# A nanobody interface on a Rhodobacterales DNA-binding protein

A methionine on one of the target's strands, surrounded by other nonpolar side chains, marks the site considered here. The target is a DNA-binding protein from Rhodobacterales, or possibly one domain of it, and the binder is a nanobody. All structures and binding outcomes below are model predictions, not assay measurements.

Target sequence: MARRADVRRVKLHRSYTLEQLADLSGVTIGTVRRWCKAGLPCLTDARPFLVEGRKFKLFHAEKLAVAKTKLQPFEVYCLGCKKPRVPQPGLVDFEPMGATRARIMAICPACTRMTRRIIRRDDLRKWAVKFGFAINTREDA

Starting nanobody: QVQLVESGGGLVQAEGSLRLSCLVSGDISSTYILGWYRQAPGKQREFVARIWPSGRTNYADSVRGRFTISKDNSKKTLYLQMGSLQPEDTAVYYCRLLDYYDYWGQGTQVTVSS

Structure prediction before any mutation:
């Protein structure tokens, strides 16, 4: 499928332009831009914008694992454990993603690696209550 | 490639202070968690402090109130300000970066004498 990237050819220590990733993955550059908005880390300090191959492979693996695994409420997928986990209270935080989304960040309770989940902003209060983090307005940078 | 280089360790008298630094280099994203861990002789490596992308921090109970974690994004440097040091704080201190991969520094020795 054109939308299913072949990440086996991506080198861990090489950086790629968004266009190079689009070509390598068999998708449009618009799709790669959507991936960046959805959590693919992109280096935007200068042009051209770059993505580290290591981070692309993990982003893609996470996407595939989440698509294959139906996450329950308050679960995150741990790539280190290769299964869903419920984070530990006190070890969860968030980052806003525009007006409608938020990125949950959590430490895996078993392997201590970082995990992520993009959620609707409407659900953020429920996560904050369950895991004990503040969702008051974040201070300006 | 991401690299973490700790510095600032050394010998210090009890009740003294020390500041550790960890220089982060390489291609890193804007979303990662930084932390300090330590390992005393004969013990397992233990959590000391972490700082989230939001600036929120966590501390181990044994160091809360005495240590302060901070970062300077312009210098790509993580800090651990250690005050009221005691002999039980003697350990090798490690910088950790949590991104898609888990990165560790090589450590810096802190020795607190009586």
């Amino acid at each position: 499928m054109a939308r299913r990237a072949d990440v086996r050819r991506v080198k861990l220590h090489r950086s790629y332009t968004l266009e190079q990733l689009a070509d390598l993955s068999g998708v449009t550059i618009g799709t790669v831009r959507r991936w960046c908005k959805a959590g693919l880390p992109c280096l935007t300090d200068a042009r051209p914008f770059l993505v580290e191959g290591r981070k692309f492979k993990l982003f893609h693996a996470e996407k595939l694992a989440v698509a294959k695994t139906k996450l329950q409420p308050f679960e995150v997928y741990c790539l280190g454990c290769k299964k869903p986990r419920v984070p530990q209270p006190g070890l969860v935080d968030f980052e806003p993603m525009g007006a409608t989304r938020a990125r949950i960040m959590a430490i895996c309770p078993a392997c201590t690696r970082m995990t992520r989940r993009i959620i609707r902003r409407d659900d953020l209060r429920k996560w904050a209550v369950k895991f004990g983090f503040a969702i008051n307005t974040r201070e300006d940078a | 490639q991401v690299q973490l280089v700790e510095s600032g360790g050394g010998l210090v008298q009890a009740e003294g202070s020390l500041r550790l630094s960890c220089l982060v280099s390489g291609d890193i994203s804007s979303t990662y968690i930084l932390g300090w861990y330590r390992q005393a002789p004969g013990k397992q490596r233990e959590f000391v402090a972490r700082i989230w992308p939001s600036g929120r921090t966590n501390y181990a109970d044994s160091v809360r109130g005495r240590f302060t974690i901070s970062k300077d994004n312009s210098k790509k440097t993580l800090y651990l300000q250690m005050g009221s040091l005691q002999p039980e704080d003697t350990a090798v201190y490690y910088c950790r970066l949590l991104d898609y991969y888990d990165y560790w520094g090589q450590g810096t020795q802190v020795t607190v004498s009586s």

Residues are numbered sequentially along each chain, without an antibody numbering scheme. In the starting model, the binder's CDR2 loop meets the target's strands around M105, CDR1 lies near target P41 and L43, and CDR3 reaches a helix bearing K55 and L58. Each candidate carries replacements in the binder and is compared with the reference, the best design so far.

## 1. W52M+Y101F

With W52M+Y101F, the modelled interface deteriorates. In CDR2, W52 spans target L91, V92, D93, M105, A106 and I107, whereas methionine reaches only L91 through D93. In CDR3, F101 preserves the tyrosine's contacts with target R54 and L58 and adds K55. The loss of the broad indole ring is therefore the likelier cause.

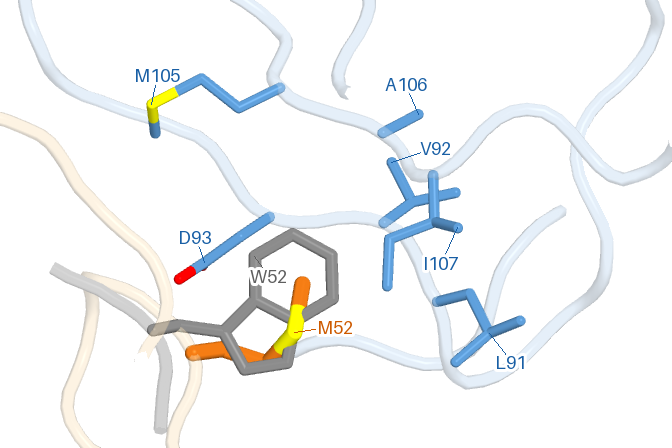
W52M beside target L91, D93, M105 and I107, with the old side chain gray, the new one orange and target residues blue. Throughout, dashed lines are the polar contacts of just the one model drawn; a bond that most other predictions lack is treated as absent in the text.

## 2. S54P+R96I

S54P+R96I scores far below the reference. Proline rests against target M105 but cannot make the serine's hydrogen bond to D93, and I96 in CDR3 gives up the arginine's bond to target T112. Some CDR1 contacts also disappear. Proline may distort CDR2, although the two effects cannot be separated.

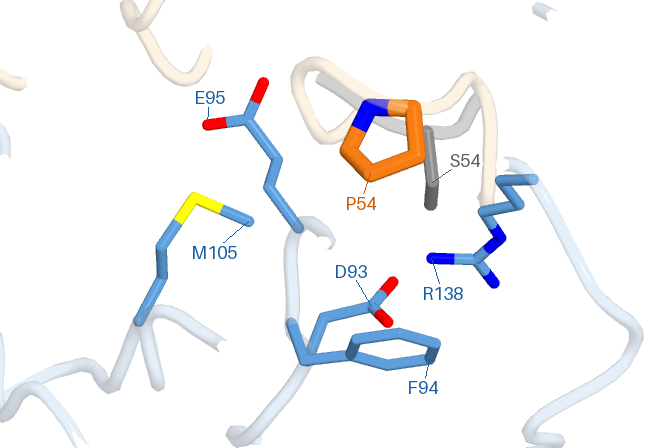
S54P near target D93, E95 and M105.

## 3. D27E+L98D

The predicted effect of D27E+L98D is positive. In CDR1, the longer E27 keeps the contacts with target L43 and K55, adds C42 and V51, and bonds to the backbone of E52 despite their like charges. In CDR3, D98 trades leucine's contact with target I107 for a salt bridge to R113 and a hydrogen bond to the M114 backbone. These gains plausibly outweigh the lost salt bridge between binder D99 and target R116. Both replacements enter the reference.

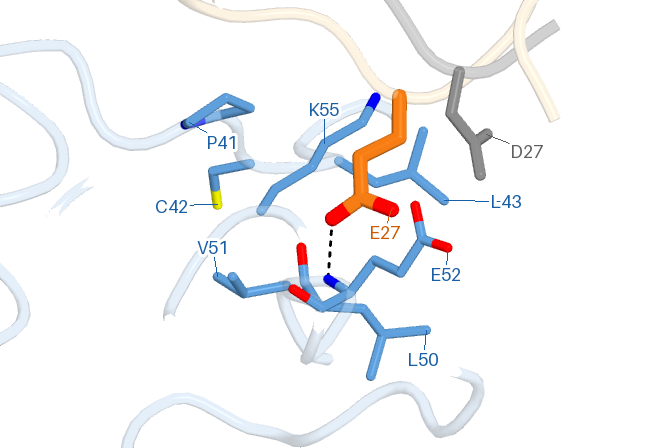
D27E among target C42, L43, V51, E52 and K55.

## 4. P53R+D98W

P53R+D98W is inferior by the score. R53 gives up proline's packing against target M105 and only grazes E95. W98 lies against target I107 and M114 and bonds to the T112 backbone, but cannot form the salt bridge to R113. The added bulk appears not to compensate for these losses.

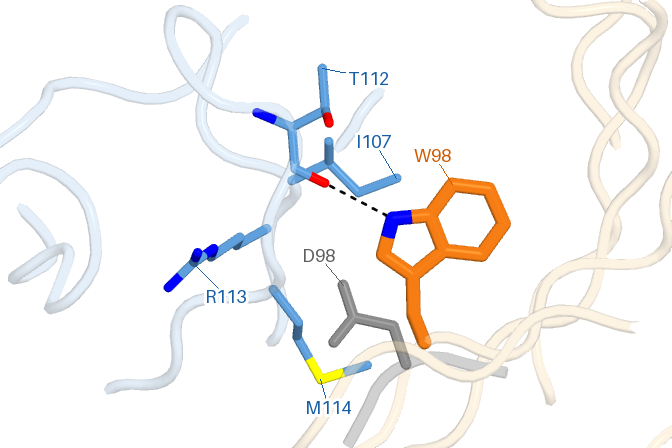
D98W beside target I107, T112, R113 and M114.

## 5. R96P+D98P

The modelled interface deteriorates sharply under R96P+D98P. P96 loses the hydrogen bonds to target T112, while P98 loses the pairing with R113 and scarcely reaches M114. The binder shifts on the target, and its E27 loses several contacts. Two closely spaced prolines probably constrain CDR3 unfavorably, besides removing its polar groups.

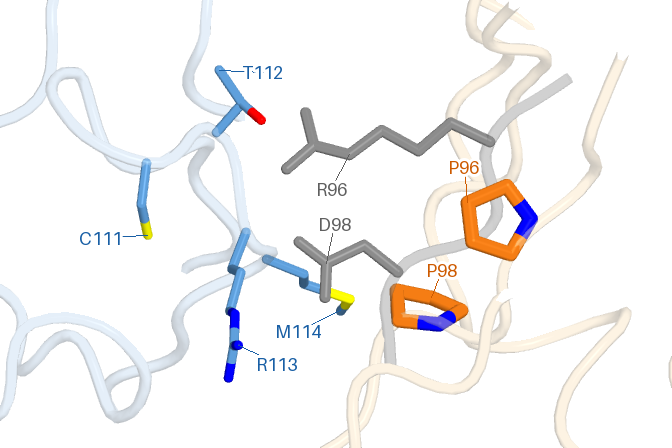
R96P+D98P near target T112, R113 and M114.

## 6. S54P+D98T

S54P+D98T falls far below the reference in score. P54 touches target D93 without bonding to it, and the neutral T98 only brushes target T112 and R113. A hydrogen bond in CDR2 and a salt bridge in CDR3 are thus lost together, and either could contribute.

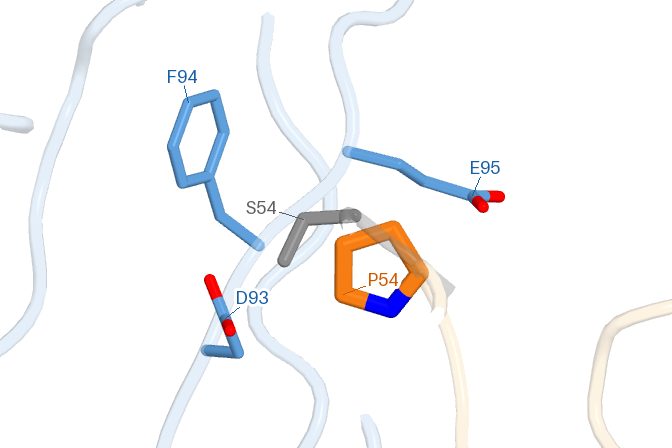
S54P near target D93, F94 and E95.

## 7. W52F+D98T

For W52F+D98T, the predicted effect is strongly negative. The smaller ring of F52 retains only target L91 and D93, leaving the stretch from M105 to I107. T98 touches target M114 but offers R113 no counter-charge. Aromatic character alone seems insufficient to preserve the tryptophan's contacts.

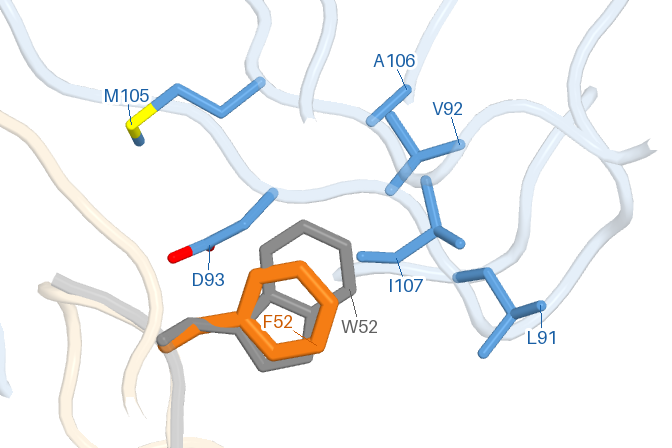
W52F against target L91, D93, M105 and I107.

## 8. Y32K+W52D+P53G+D102F

Y32K+W52D+P53G+D102F is greatly inferior by the score. The model finds no reliable placement for this candidate, so its contacts are unknown. In the reference, Y32 grazes target M114, W52 and P53 cover M105, and D102 lies against R113. Putting a small acid in place of tryptophan on a largely nonpolar patch is one plausible cause among several.

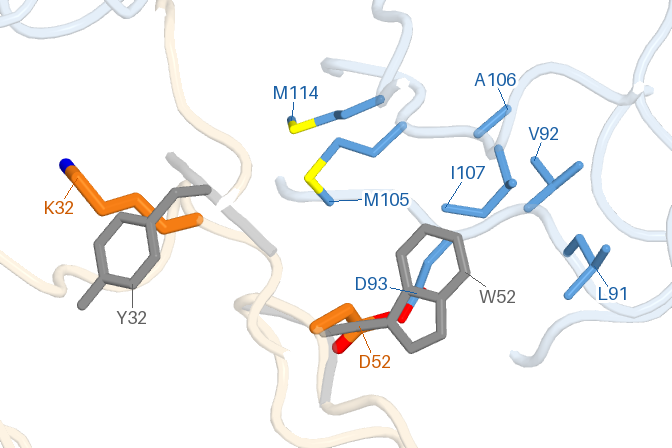
W52D and Y32K laid onto the reference pose, near target M105, I107 and M114.

## 9. W52M+D98T

W52M+D98T scores below the reference. M52 keeps only target D93 and I107, and T98 contacts R113 and M114 without a salt bridge. This candidate differs from candidate 7 only at position 52 and fares less badly, perhaps because flexible methionine adapts to the patch better than phenylalanine does.

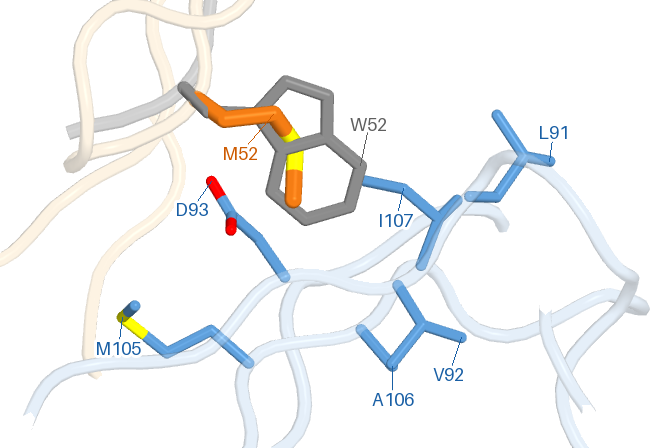
W52M near target D93, M105 and I107.

## 10. W52F+Y100V

With W52F+Y100V, the modelled interface deteriorates greatly. F52 touches target L91, D93 and I107 but misses M105. In CDR3, Y100 lies among target P41, L58, F59, L79 and R116 and hydrogen-bonds to E62. The short valine keeps only L79 of these and adds M114. Shrinking two large side chains together probably accounts for the decline.

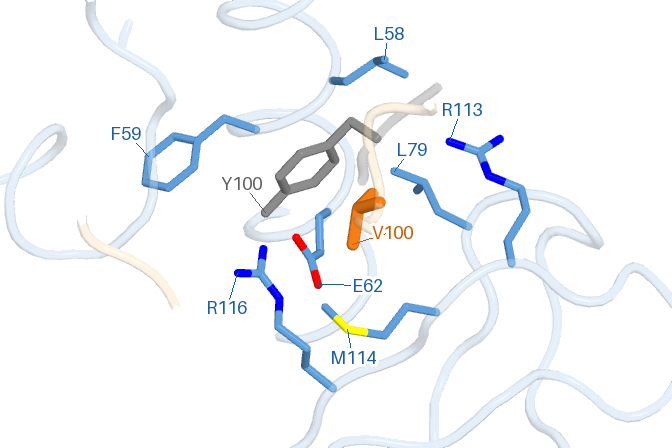
Y100V near target L58, F59, E62, L79 and R116.

## 11. S54Y+Y101F+D102E+Y103H

S54Y+Y101F+D102E+Y103H scores about level with the reference, which is retained. Y54 exchanges the hydrogen bond to target D93 for one to E95, and F101 stays against target K55 and L58. E102 has only a marginal contact with target R113, and H103 loses the tyrosine's bond to K55. Either these positions are tolerant or gains and losses cancel.

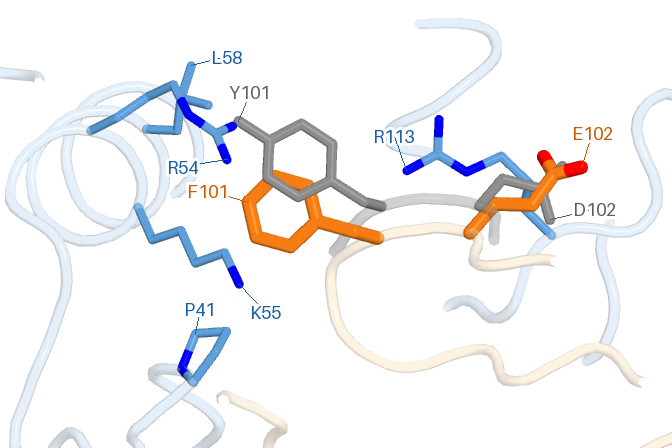
Y101F and D102E near target P41, K55, L58 and R113.

## 12. S54G+Y100F

The predicted effect of S54G+Y100F is essentially neutral, and the reference stands. Glycine drops the hydrogen bond to target D93. F100 drops the one to target E62 while keeping most of the tyrosine's packing. Neither bond appears essential, which suggests that any harm from S54P comes from proline's rigidity more than from the missing hydroxyl.

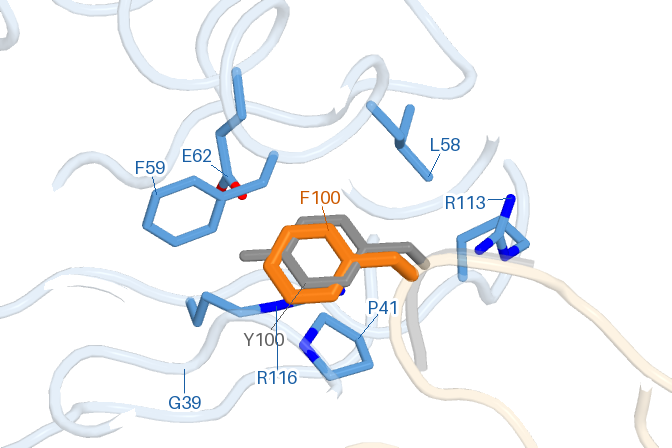
Y100F among target P41, L58, F59, E62 and R116.

## 13. Y32W+D102G

Y32W+D102G scores far below the reference. W32 loses a faint contact with target M114, G102 loses the contact with R113, and binder E27 relinquishes some interactions. These modest changes do not explain so large a decline, though altered loop shapes might.

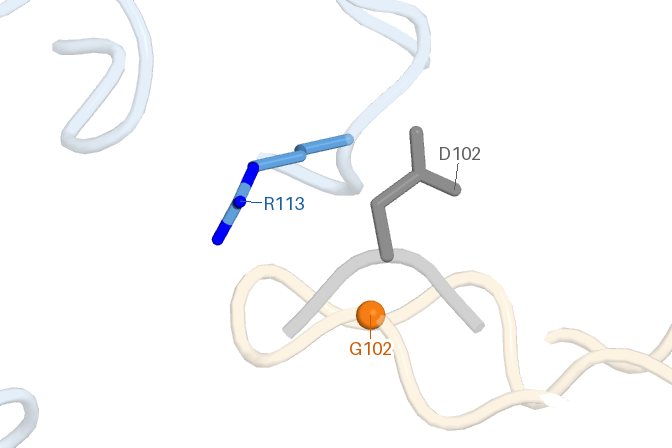
D102G beside target R113.

## 14. Y100K+Y101F

Y100K+Y101F leaves the modelled interface about as good as before and is not carried forward. Lysine abandons most of the ring's packing but forms a salt bridge with target E62, while F101 stays on K55 and L58. The charge pair may compensate for the lost packing, an option unavailable to valine.

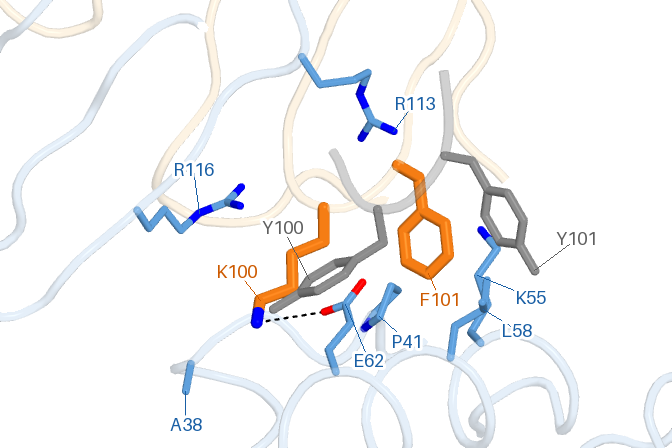
Y100K+Y101F near target P41, K55, L58 and E62.

## 15. S30T+R96M+D99V+Y103H

The modelled interface improves with S30T+R96M+D99V+Y103H. T30 sits against target G39 and P41, where serine made only glancing contacts nearby. V99 trades a backbone hydrogen bond to target R116 for packing against P41 and K55, and H103 maintains the bond to K55. M96 loses the bonds to target T112 but removes a positive charge from beside R113.

CDR1 also rearranges, with binder E27 and S29 forming backbone-to-backbone hydrogen bonds to target T44 and C42, respectively. Closer packing and reduced repulsion may both help, although no replacement is isolated. All four enter the reference.

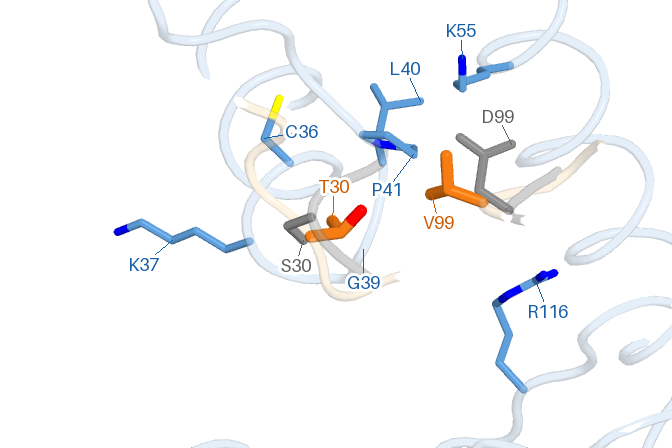
D99V and S30T around target G39, P41 and K55.

## 16. E27D+T31I+W52F+P53I

E27D+T31I+W52F+P53I has a strongly negative predicted effect. No dependable binding arrangement emerges, so only the former contacts can be described. In the reference, E27 lies along target T44 and D45, T31 hydrogen-bonds to E95, and W52 and P53 cover M105. Disturbing CDR1 and CDR2 together may leave too little to hold the pose.

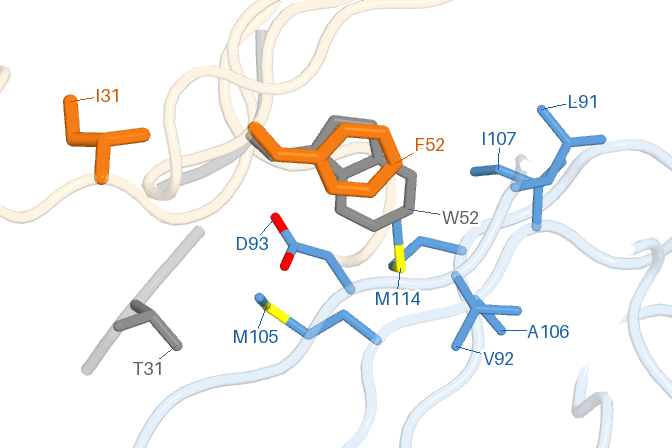
W52F and T31I near target L91, D93, M105 and I107.

## 17. E27N+Y100V

By the score, E27N+Y100V is inferior. N27 preserves the backbone pairing with target T44 and adds hydrogen bonds to D45. V100 keeps target P41 and R116 but loses L58, F59, E62 and L79. Valine is the likelier cause, since it supplies neither a ring's packing nor lysine's charge.

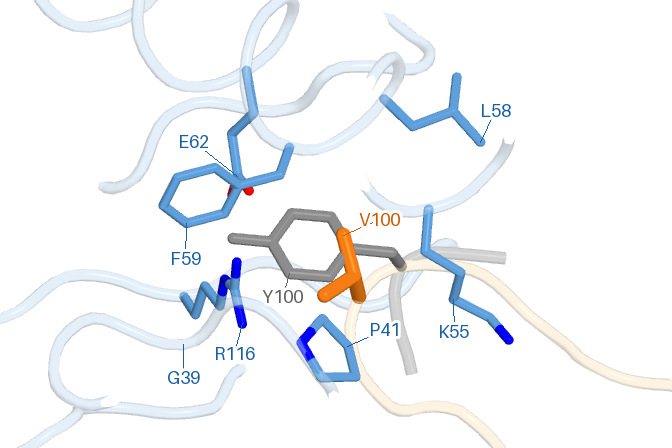
Y100V near target P41, L58, F59, E62 and R116.

## 18. G26S+P53V+S54N+Y101G

G26S+P53V+S54N+Y101G scores far below the reference. Its position on the target is too uncertain to assign contacts. In the reference, G26 grazes target D45, P53 meets M105 and S54 bonds to D93, while Y101 bonds to target E52 and covers R54, K55 and L58. Removing that ring is a plausible cause, but the other replacements may share responsibility.

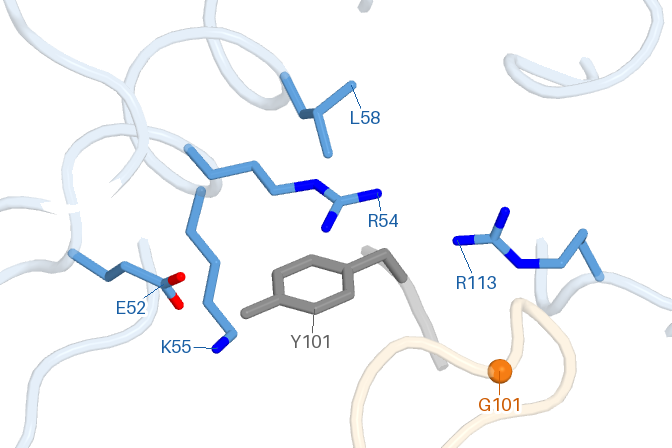
Y101G laid onto the reference pose, beside target E52, R54, K55 and L58.

## The resulting design and the preferences of the site

Candidate 15 is the best design overall. It carries D27E+S30T+R96M+L98D+D99V+Y103H, scores far above the starting nanobody and has a confidently predicted interface.

Final sequence: QVQLVESGGGLVQAEGSLRLSCLVSGEISTTYILGWYRQAPGKQREFVARIWPSGRTNYADSVRGRFTISKDNSKKTLYLQMGSLQPEDTAVYYCMLDVYYDHWGQGTQVTVSS

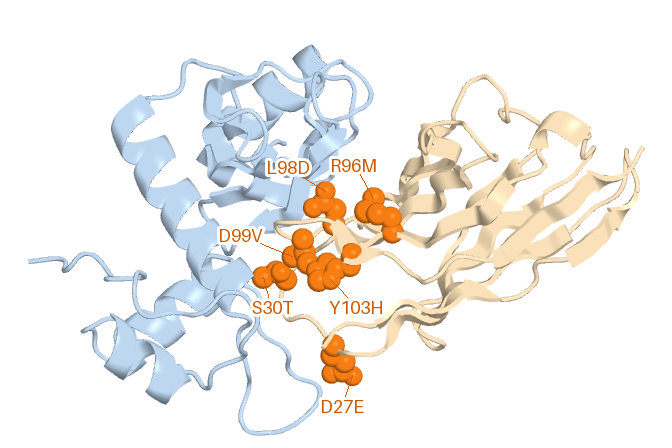
The final complex, with the target pale blue, the binder pale orange and side chains that differ from the start as orange spheres.

Because replacements always come in combination, the preferences of individual positions remain inferences. In CDR2, the predictions favor tryptophan at 52, spanning the target's strands, with P53 beside it on target M105. Position 54 accommodates serine, glycine or tyrosine.

In CDR3, they favor aspartate at 98, paired with target R113. Position 100 suits either an aromatic ring against target L58 and F59 or a lysine reaching E62, and position 101 suits tyrosine or phenylalanine along target K55 and L58. The best-scoring combination also places V99 and T30 against target P41, has an uncharged residue at 96, and pairs the CDR1 backbone with target C42 and T44.

The predictions argue against smaller side chains at 52, loss of the acid at 98, valine at 100, and proline at 54, 96 or 98. Stripping the side chain from 101 or 102 is also best avoided, though the evidence there is thinner.